# Changes to a nanobody designed against a Kurthia zopfii post-transcriptional regulator

The target was a post-transcriptional regulator from Kurthia zopfii.

Target sequence: MVNFESLFREVHSVLQMKTKDFENQGVRNITEETVWQYLLEKKWKDHDEEDLRMYKIVSDIFSLSKDQIVVYQQQGKVIDDAPIIELNADEIAALLEE

Starting nanobody, numbered sequentially: QVQLVESGGGLVQPGGSLRLSCAASGIIFGLYPVGWYRQAPGKQRELVARSLIFSPPDYADSVKGRFTISRDNDKSTVYLQMNSLKPEDTAVYYCNILRYRNGRLYPDDSWGQGTQVTVSS

Here is the predicted structure of the unmutated complex.
Amino acid sequence: MVNFESLFREVHSVLQMKTKDFENQGVRNITEETVWQYLLEKKWKDHDEEDLRMYKIVSDIFSLSKDQIVVYQQQGKVIDDAPIIELNADEIAALLEE
Amino acid sequence: QVQLVESGGGLVQPGGSLRLSCAASGIIFGLYPVGWYRQAPGKQRELVARSLIFSPPDYADSVKGRFTISRDNDKSTVYLQMNSLKPEDTAVYYCNILRYRNGRLYPDDSWGQGTQVTVSS
């Protein structure tokens, strides 16, 4: 059985390093959460426990490109960068479902 | 495939406590946020608490200060400690992993059977 604390501790330093690398490349508002969120949503959405191993996780973190993360952030930021108008919850949900 | 088993429900008096368990198999449990939900008769299923990866847990206002979510990473189990229970907390409680979709968290499409919590004098 894979233990979350052990798994996360071992990859956490790699995440921190990758996040710092993105910051140095000029990626704005990048966090470990953003990188992890991308991997879970885009790279690993269909993986089972058996398919994810330490080396695969580390490899996927290292291979993530600036272009991939910037496009991902922009998908989430379209709502935040919209003109200053108040939107209700239904309007916000519709914009996010694209 | 994700299989989640809820347990720990029961009948308690108002002011009582219960601890619910959410055990997972077939997934790296620690990779995903986990949410506890509840559904009272005639009502929609509502979020109660979330165990997040890089942020502190969050709670619905109706349970804040009374319920605590926690993880036991060695057992791939998420707990919901429920204290100061009220009749309004009567519901079937469900847990689920949360998946990202367009930067927002949603429960997985599959639900377990849940565990009944009944608060009655």
């Amino acid at each position: 059985m894979v233990n979350f604390e052990s798994l996360f501790r071992e990859v956490h330093s790699v995440l921190q390093m990758k996040t710092k690398d993105f910051e140095n490349q000029g990626v704005r508002n990048i966090t470990e959460e953003t990188v992890w969120q991308y991997l879970l949503e885009k790279k690993w959405k269909d993986h089972d426990e058996e398919d994810l191993r330490m080396y695969k996780i580390v490899s996927d973190i290292f291979s993530l490109s600036k272009d991939q993360i910037v496009v991902y952030q922009q998908q989430g930021k379209v709502i935040d960068d919209a003109p200053i108008i108040e939107l209700n919850a239904d309007e916000i949900a519709a914009l996010l479902e694209e | 495939q994700v299989q989640l088993v809820e347990s720990g429900g029961g009948l308690v008096q108002p002011g009582g406590s219960l601890r619910l368990s959410c055990a997972a198999s077939g997934i790296i449990f620690g990779l995903y946020p986990v949410g506890w939900y509840r559904q009272a008769p005639g009502k929609q299923r509502e979020l109660v608490a979330r165990s997040l990866i890089f942020s502190p847990p969050d709670y619905a206002d109706s349970v804040k200060g009374r319920f605590t979510i926690s993880r036991d990473n060695d057992k791939s189990t998420v707990y919901l400690q429920m204290n100061s229970l009220k009749p309004e907390d009567t519901a079937v409680y469900y847990c689920n992993i949360l998946r990202y979709r367009n930067g927002r968290l949603y429960p997985d499409d599959s639900w377990g059977q849940g565990t009944q919590v009944t608060v009655s004098s």

All structures and binding effects here were computed, and only experiments could confirm them.

1. The first mutant, I28T/G30A/L31F/L52F, changed CDR1 and CDR2. The binder's I28 had rested on target E49 and L52, G30 had grazed target F4, L31 had lain against target L7 and W36, and the binder's own L52 had made no lasting contact. Predicted affinity after these changes stood above that of the starting design, and all four were kept. The pose shifted: T28 hydrogen-bonded to target E49, A30 met F4 and F8, and F52 reached E33. F31 spread across target F8, W36, E49 and L52, retaining a backbone hydrogen bond to W36. Fuller coverage of this largely hydrophobic patch probably helped, though no single change could be credited.

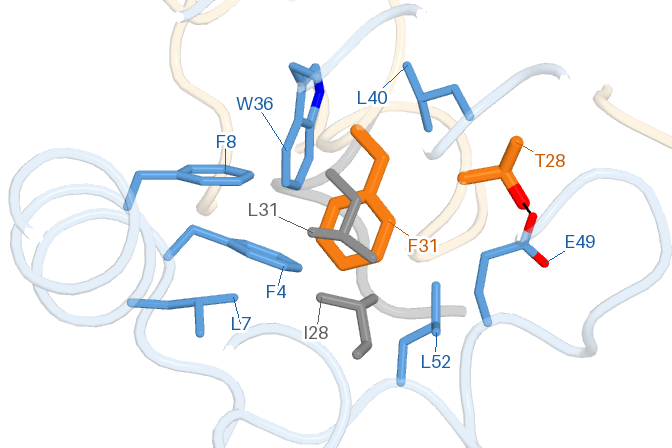
L31F and I28T near target F4, F8, W36 and E49, with old side chains gray, new ones orange and target residues blue. These views use one predicted model apiece and draw its polar contacts as dashes; some don't hold up in repeat predictions, and the text doesn't count them.

2. L105E replaced a CDR3 leucine that had no consistent contact with the target. As a result, predicted affinity increased, and the change was carried forward. The glutamate found no stable partner either. Nearby, the binder's G103 gained a backbone hydrogen bond to target Q37, while Y100 lost a hydrogen bond to target E33 and Y106 left target I92. The loop may have settled differently, but the contacts did not explain the gain.

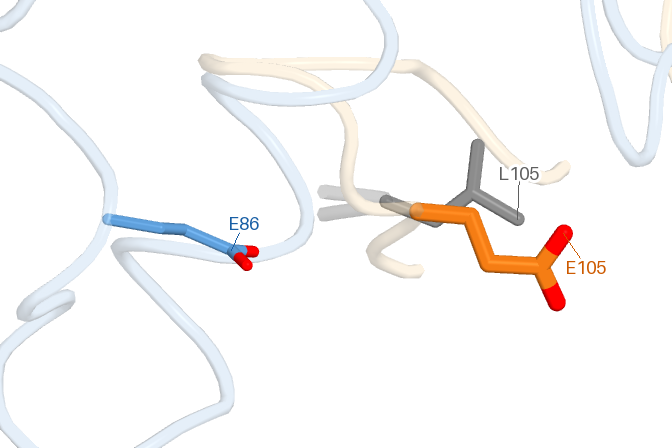
L105E, shown with target E86.

3. A30W enlarged the CDR1 alanine that sat against target F4 and F8. In its presence, modelled binding appeared diminished, so alanine stayed. The tryptophan touched target F4, L7, V11 and W36, but the binder's F31 lost F4 and F8, and its I53 also lost F8. The bulky ring seemingly won its contacts by crowding out its neighbours.

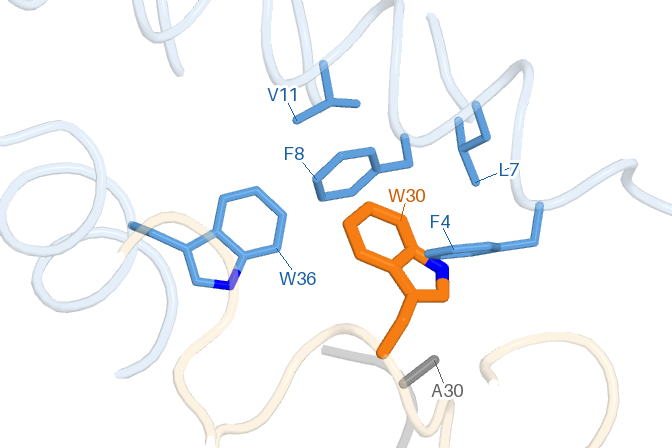
A30W among target F4, L7, F8, V11 and W36.

4. P33L exchanged a CDR1 proline that only brushed target E33. This mutant was predicted to be a far worse binder than the running best and was set aside. It could not be placed reliably on the target. So faint a contact hardly accounted for the loss; more plausibly, proline's rigid ring held the loop in a shape that suited the neighbouring binding residues.

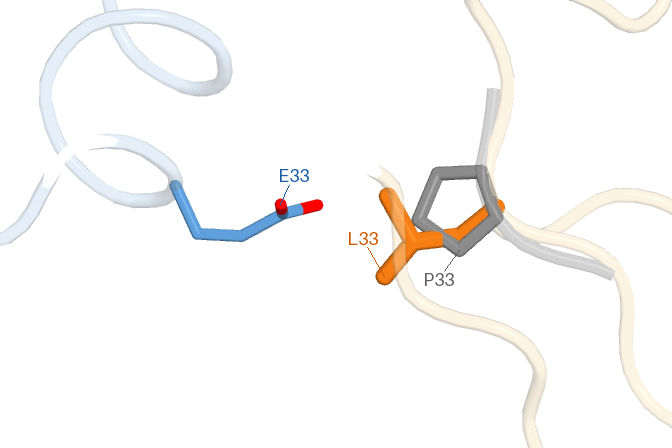
P33L near target E33, with the mutant laid onto the earlier design's pose.

5. Y100R replaced the CDR3 tyrosine lying against target Q37, L40 and E41. Computed affinity after Y100R exceeded that of the running best, and this mutant took its place. Arginine kept only the Q37 contact. However, the binder's Y32 gained target E49, P33 gained Q37, and N102 hydrogen-bonded to K42, while S55 and G103 lost bonds to target E33 and Q37, respectively. A cation could suit these acidic surroundings, but it formed no salt bridge, so the benefit may have come from repositioning its neighbours.

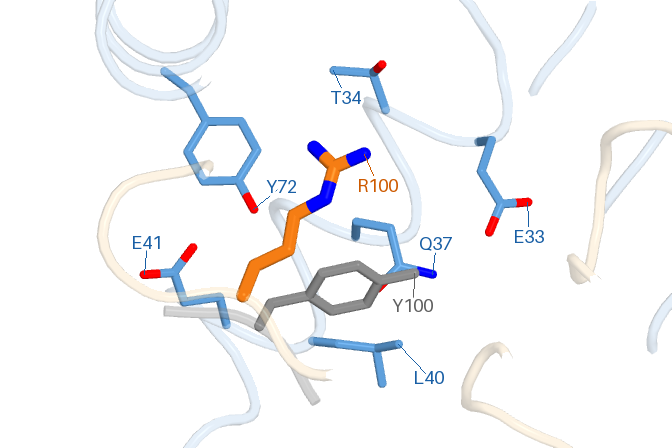
Y100R beside target Q37, L40 and E41.

6. R100K put a different cation in place of the binder's arginine, which rested on target Q37. With this change, predicted affinity decreased, and arginine was retained. Lysine touched both Q37 and E41, while the binder's S55 regained target E33 and N102 lost target Q75. Positive charge alone was apparently insufficient. Arginine's flat guanidinium group may have fitted against the glutamine better than lysine's flexible tip.

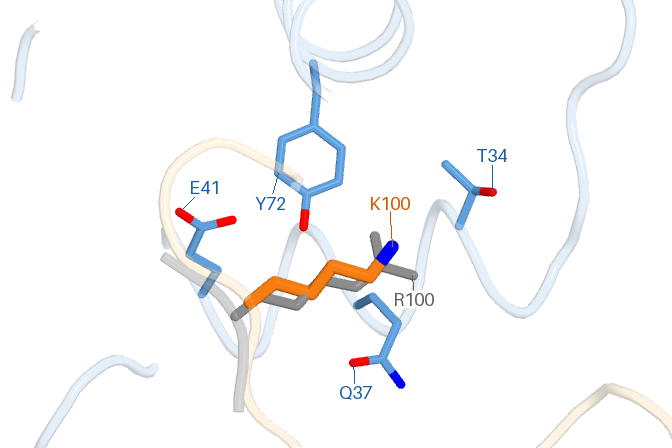
R100K beside target Q37, E41 and Y72.

7. F54L removed a CDR2 ring that contacted target F8, V11, H12, L15, E32 and W36. With leucine there, modelled binding appeared greatly diminished, and the change was dropped. Leucine preserved the backbone hydrogen bond to target E33 and touched E32, E33 and W36, but no longer reached F8, V11, H12 or L15. The binder's A30, N73 and N102 each lost a contact too. This pocket between helices evidently needed the reach and breadth of a ring, which a smaller hydrophobic side chain could not supply.

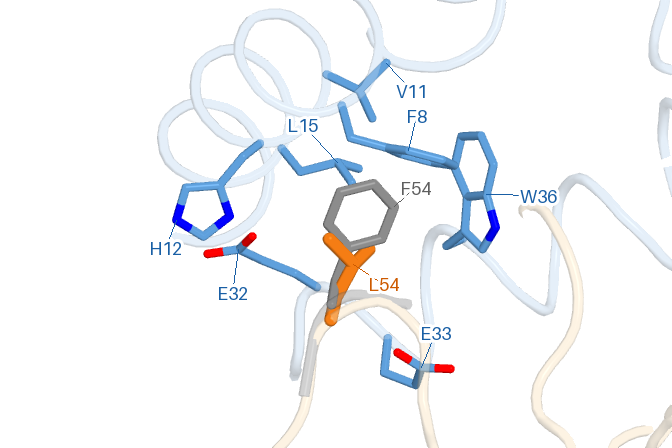
F54L among target F8, V11, H12, L15, E32 and W36.

8. R100H again replaced the CDR3 arginine on target Q37. This mutant was expected to bind about as well as the running best, which stayed in place. Histidine hydrogen-bonded to Q37 and lay against both it and target E41. Since histidine is mostly neutral, a full charge seemed unnecessary. A flat, nitrogen-bearing group, which arginine and histidine have but tyrosine and lysine lack, was one possible explanation for the results at this position.

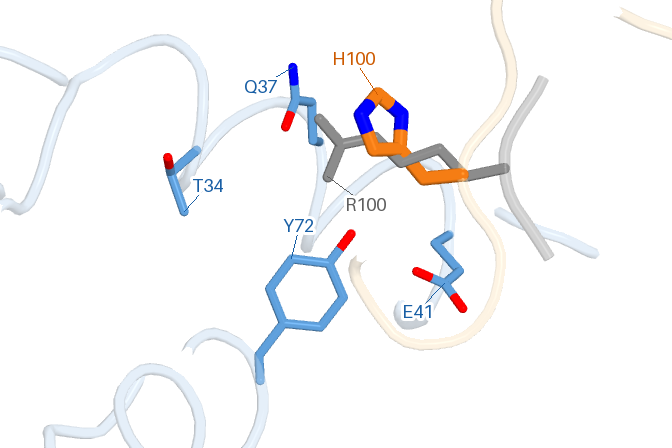
R100H beside target Q37, E41 and Y72.

9. A30D/F31N/I53K/R104P touched all three CDRs. The binder's A30 had contacted target F4 and F8, and F31 had covered target F4, L7, F8, W36, L40, E49 and L52. I53 had sat on target F8 and W36, while R104 skimmed Q75 and G76. Predicted affinity after these changes fell far below that of the running best, and none was kept. No dependable pose emerged. Burying polar and charged groups against a hydrophobic patch was the likeliest problem, although the new proline could also have distorted CDR3.

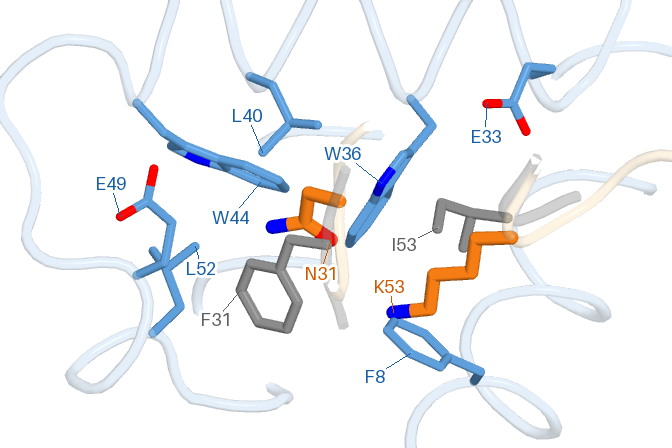
F31N and I53K near target F8, E33, W36 and L40, with the mutant laid onto the earlier design's pose.

10. I27L altered a CDR1 isoleucine in marginal contact with target E49. Predicted affinity held, and the running best was unchanged. Leucine settled against E49, but the binder's Y32 lost both its packing and its hydrogen bond there, and N102 lost its bond to target K42. The gain and losses may have roughly cancelled.

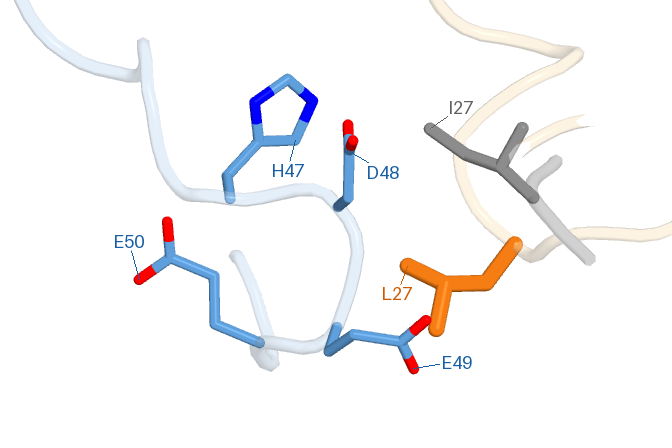
I27L near target D48, E49 and E50, with the old binder laid onto the new pose.

11. F31Y/Y32I/S55R/R104V changed the binder's F31, on the hydrophobic patch around target W36, and Y32, which touched target L40 and hydrogen-bonded to E49. It also changed S55 and R104, which lightly met target E33 and Q75/G76, respectively. In the presence of these changes, computed binding appeared sharply reduced, and they were discarded. The mutant had no trustworthy pose. A hydroxyl at 31 might have been hard to bury, and isoleucine could not replace the hydrogen bond of Y32, but the four effects could not be separated.

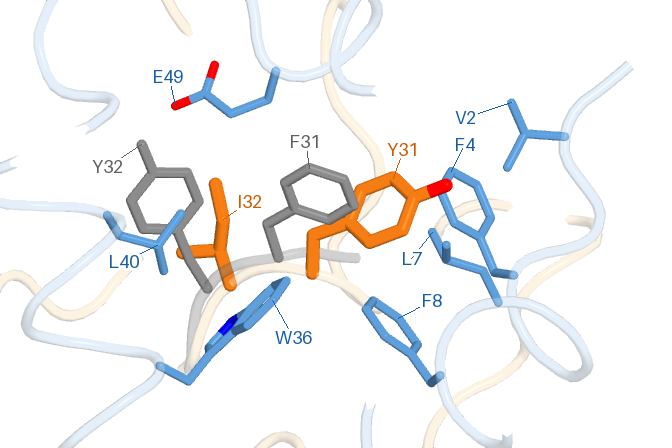
F31Y and Y32I near target F8, W36, L40 and E49, with the mutant laid onto the earlier design's pose.

12. F52L restored the original CDR2 leucine in place of the phenylalanine touching target E33. The mutant was predicted to be about as good a binder as the running best and was not adopted. Leucine also touched E33, while the binder's S55 gained a backbone hydrogen bond to it and R101 formed a salt bridge with target E98. The ring at 52 therefore looked dispensable, at least in this background.

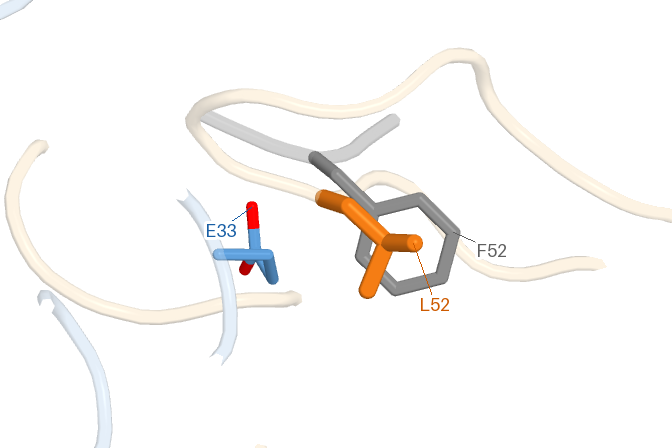
F52L beside target E33.

13. P33R/F52L/R100V/G103D replaced the binder's P33 and R100, both on target Q37, F52 on target E33, and G103, whose backbone bonded to target E41. Modelled affinity after these changes stood far below that of the running best, so they were left behind. R33 made a salt bridge with target E33, which L52 now only grazed. V100 stayed on Q37, and D103 bonded through its backbone to target Y72 instead of E41. The binder's F31 lost target F4, and F54 lost E32. F52L had been tolerated alone, so suspicion fell on the others, including the loss of a proline and a glycine that may have shaped their loops.

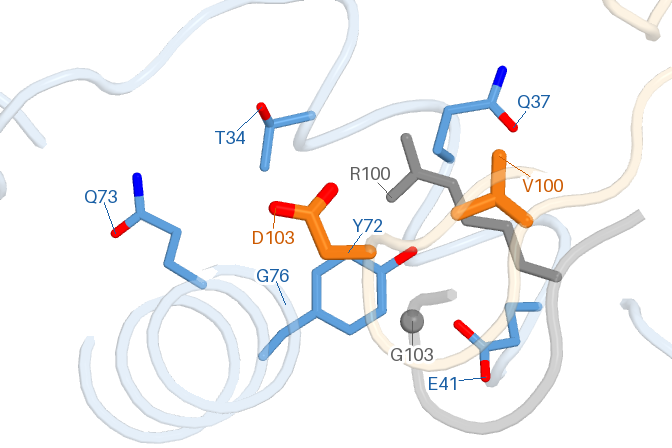
G103D and R100V near target Q37, E41 and Y72.

14. S55H enlarged a CDR2 serine that scarcely reached target E33. Computed affinity remained about the same, and serine stayed. Histidine lay against E33 and the binder's T28 hydrogen-bonded to target E49, while F31 and Y32 stopped packing on E49. Position 55 probably sat at the rim of the interface, where extra bulk fitted but added little.

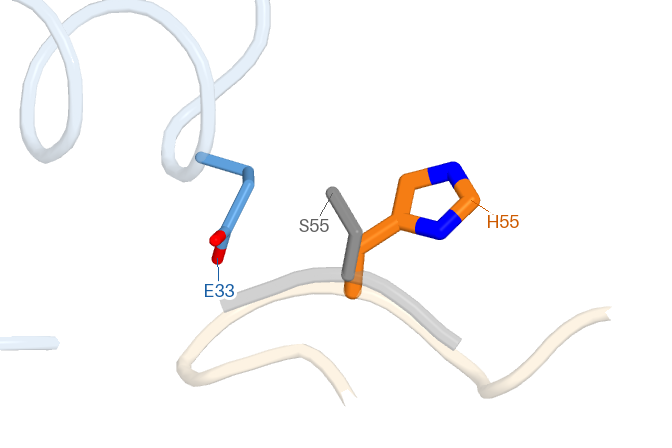
S55H beside target E33.

15. P33D/I53V/R100N/R101K replaced the binder's P33 and R100 on target Q37, I53 on target F8 and W36, and R101, which brushed target E41. Predicted binding appeared much weaker, and the changes were rejected. D33 hydrogen-bonded to Q37 but brought its negative charge close to target E33. V53 kept W36 while losing F8 and the backbone bond to E33. N100 touched target Q37 and E41 and hydrogen-bonded to Y72, and K101 remained peripheral. Repulsion, thinner hydrophobic packing and removal of the proline could each have contributed, and a new salt bridge from the binder's R104 to target D80 did not compensate.

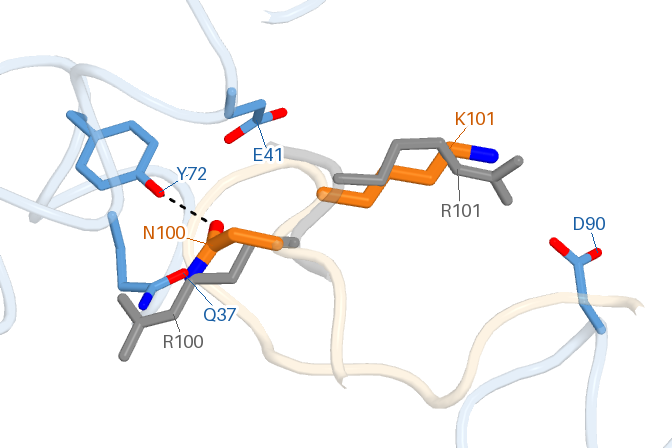
R100N and R101K near target Q37, E41 and Y72, with the old binder laid onto the new pose.

16. Y32R replaced the CDR1 tyrosine that lay on target L40 and E49 and hydrogen-bonded to the latter. This mutant was predicted to match the running best roughly and did not displace it. Arginine kept L40 and formed a salt bridge with E49. It apparently did both of tyrosine's jobs, with its aliphatic stem against the leucine and its polar tip at the glutamate.

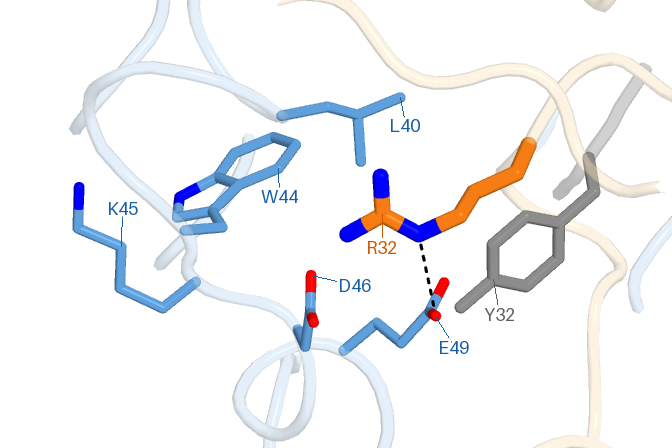
Y32R beside target L40 and E49.

The best design overall was mutant 5, carrying I28T/G30A/L31F/L52F/Y100R/L105E. It was predicted to bind far better than the starting nanobody, with moderate confidence in its modelled interface.

Final sequence: QVQLVESGGGLVQPGGSLRLSCAASGITFAFYPVGWYRQAPGKQRELVARSFIFSPPDYADSVKGRFTISRDNDKSTVYLQMNSLKPEDTAVYYCNILRRRNGREYPDDSWGQGTQVTVSS

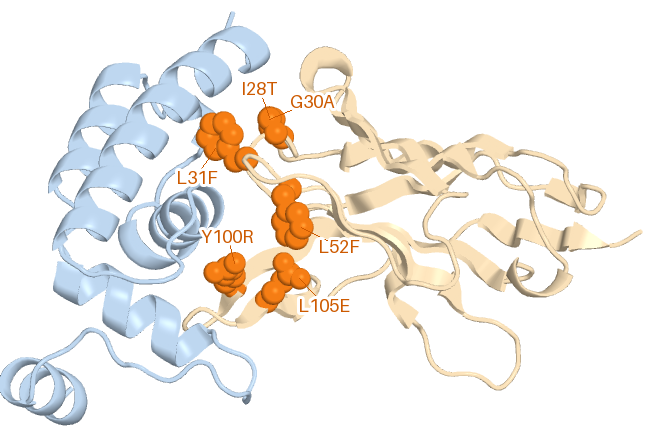
The whole final complex, with the target pale blue, the binder pale orange and side chains differing from the start as orange spheres.

The predictions favored a binder that covered the target's hydrophobic helical surface around F4, F8 and W36. Binder F54 had the clearest support as an anchor, since leucine could not stand in for it. F31 and I53 covered the adjoining surface, though they were only changed in combination. Beside them, position 30 favored small alanine over tryptophan, and proline at 33 appeared important, perhaps for loop shape.

Around this core, the predictions favored polar partners: tyrosine or arginine at binder position 32 for target E49, and arginine or histidine at 100 for target Q37. The binder's N102 and G103 supplied backbone hydrogen bonds to target E41. Glutamate was preferred to leucine at 105 for unclear reasons, while positions 27, 52 and 55 tolerated the alternatives tried.

The predictions argued against shrinking F54, crowding position 30, replacing P33 or using lysine at 100 and, less certainly, against putting polar groups on the hydrophobic patch. New salt bridges did not rescue mutants in which the core packing had been disturbed.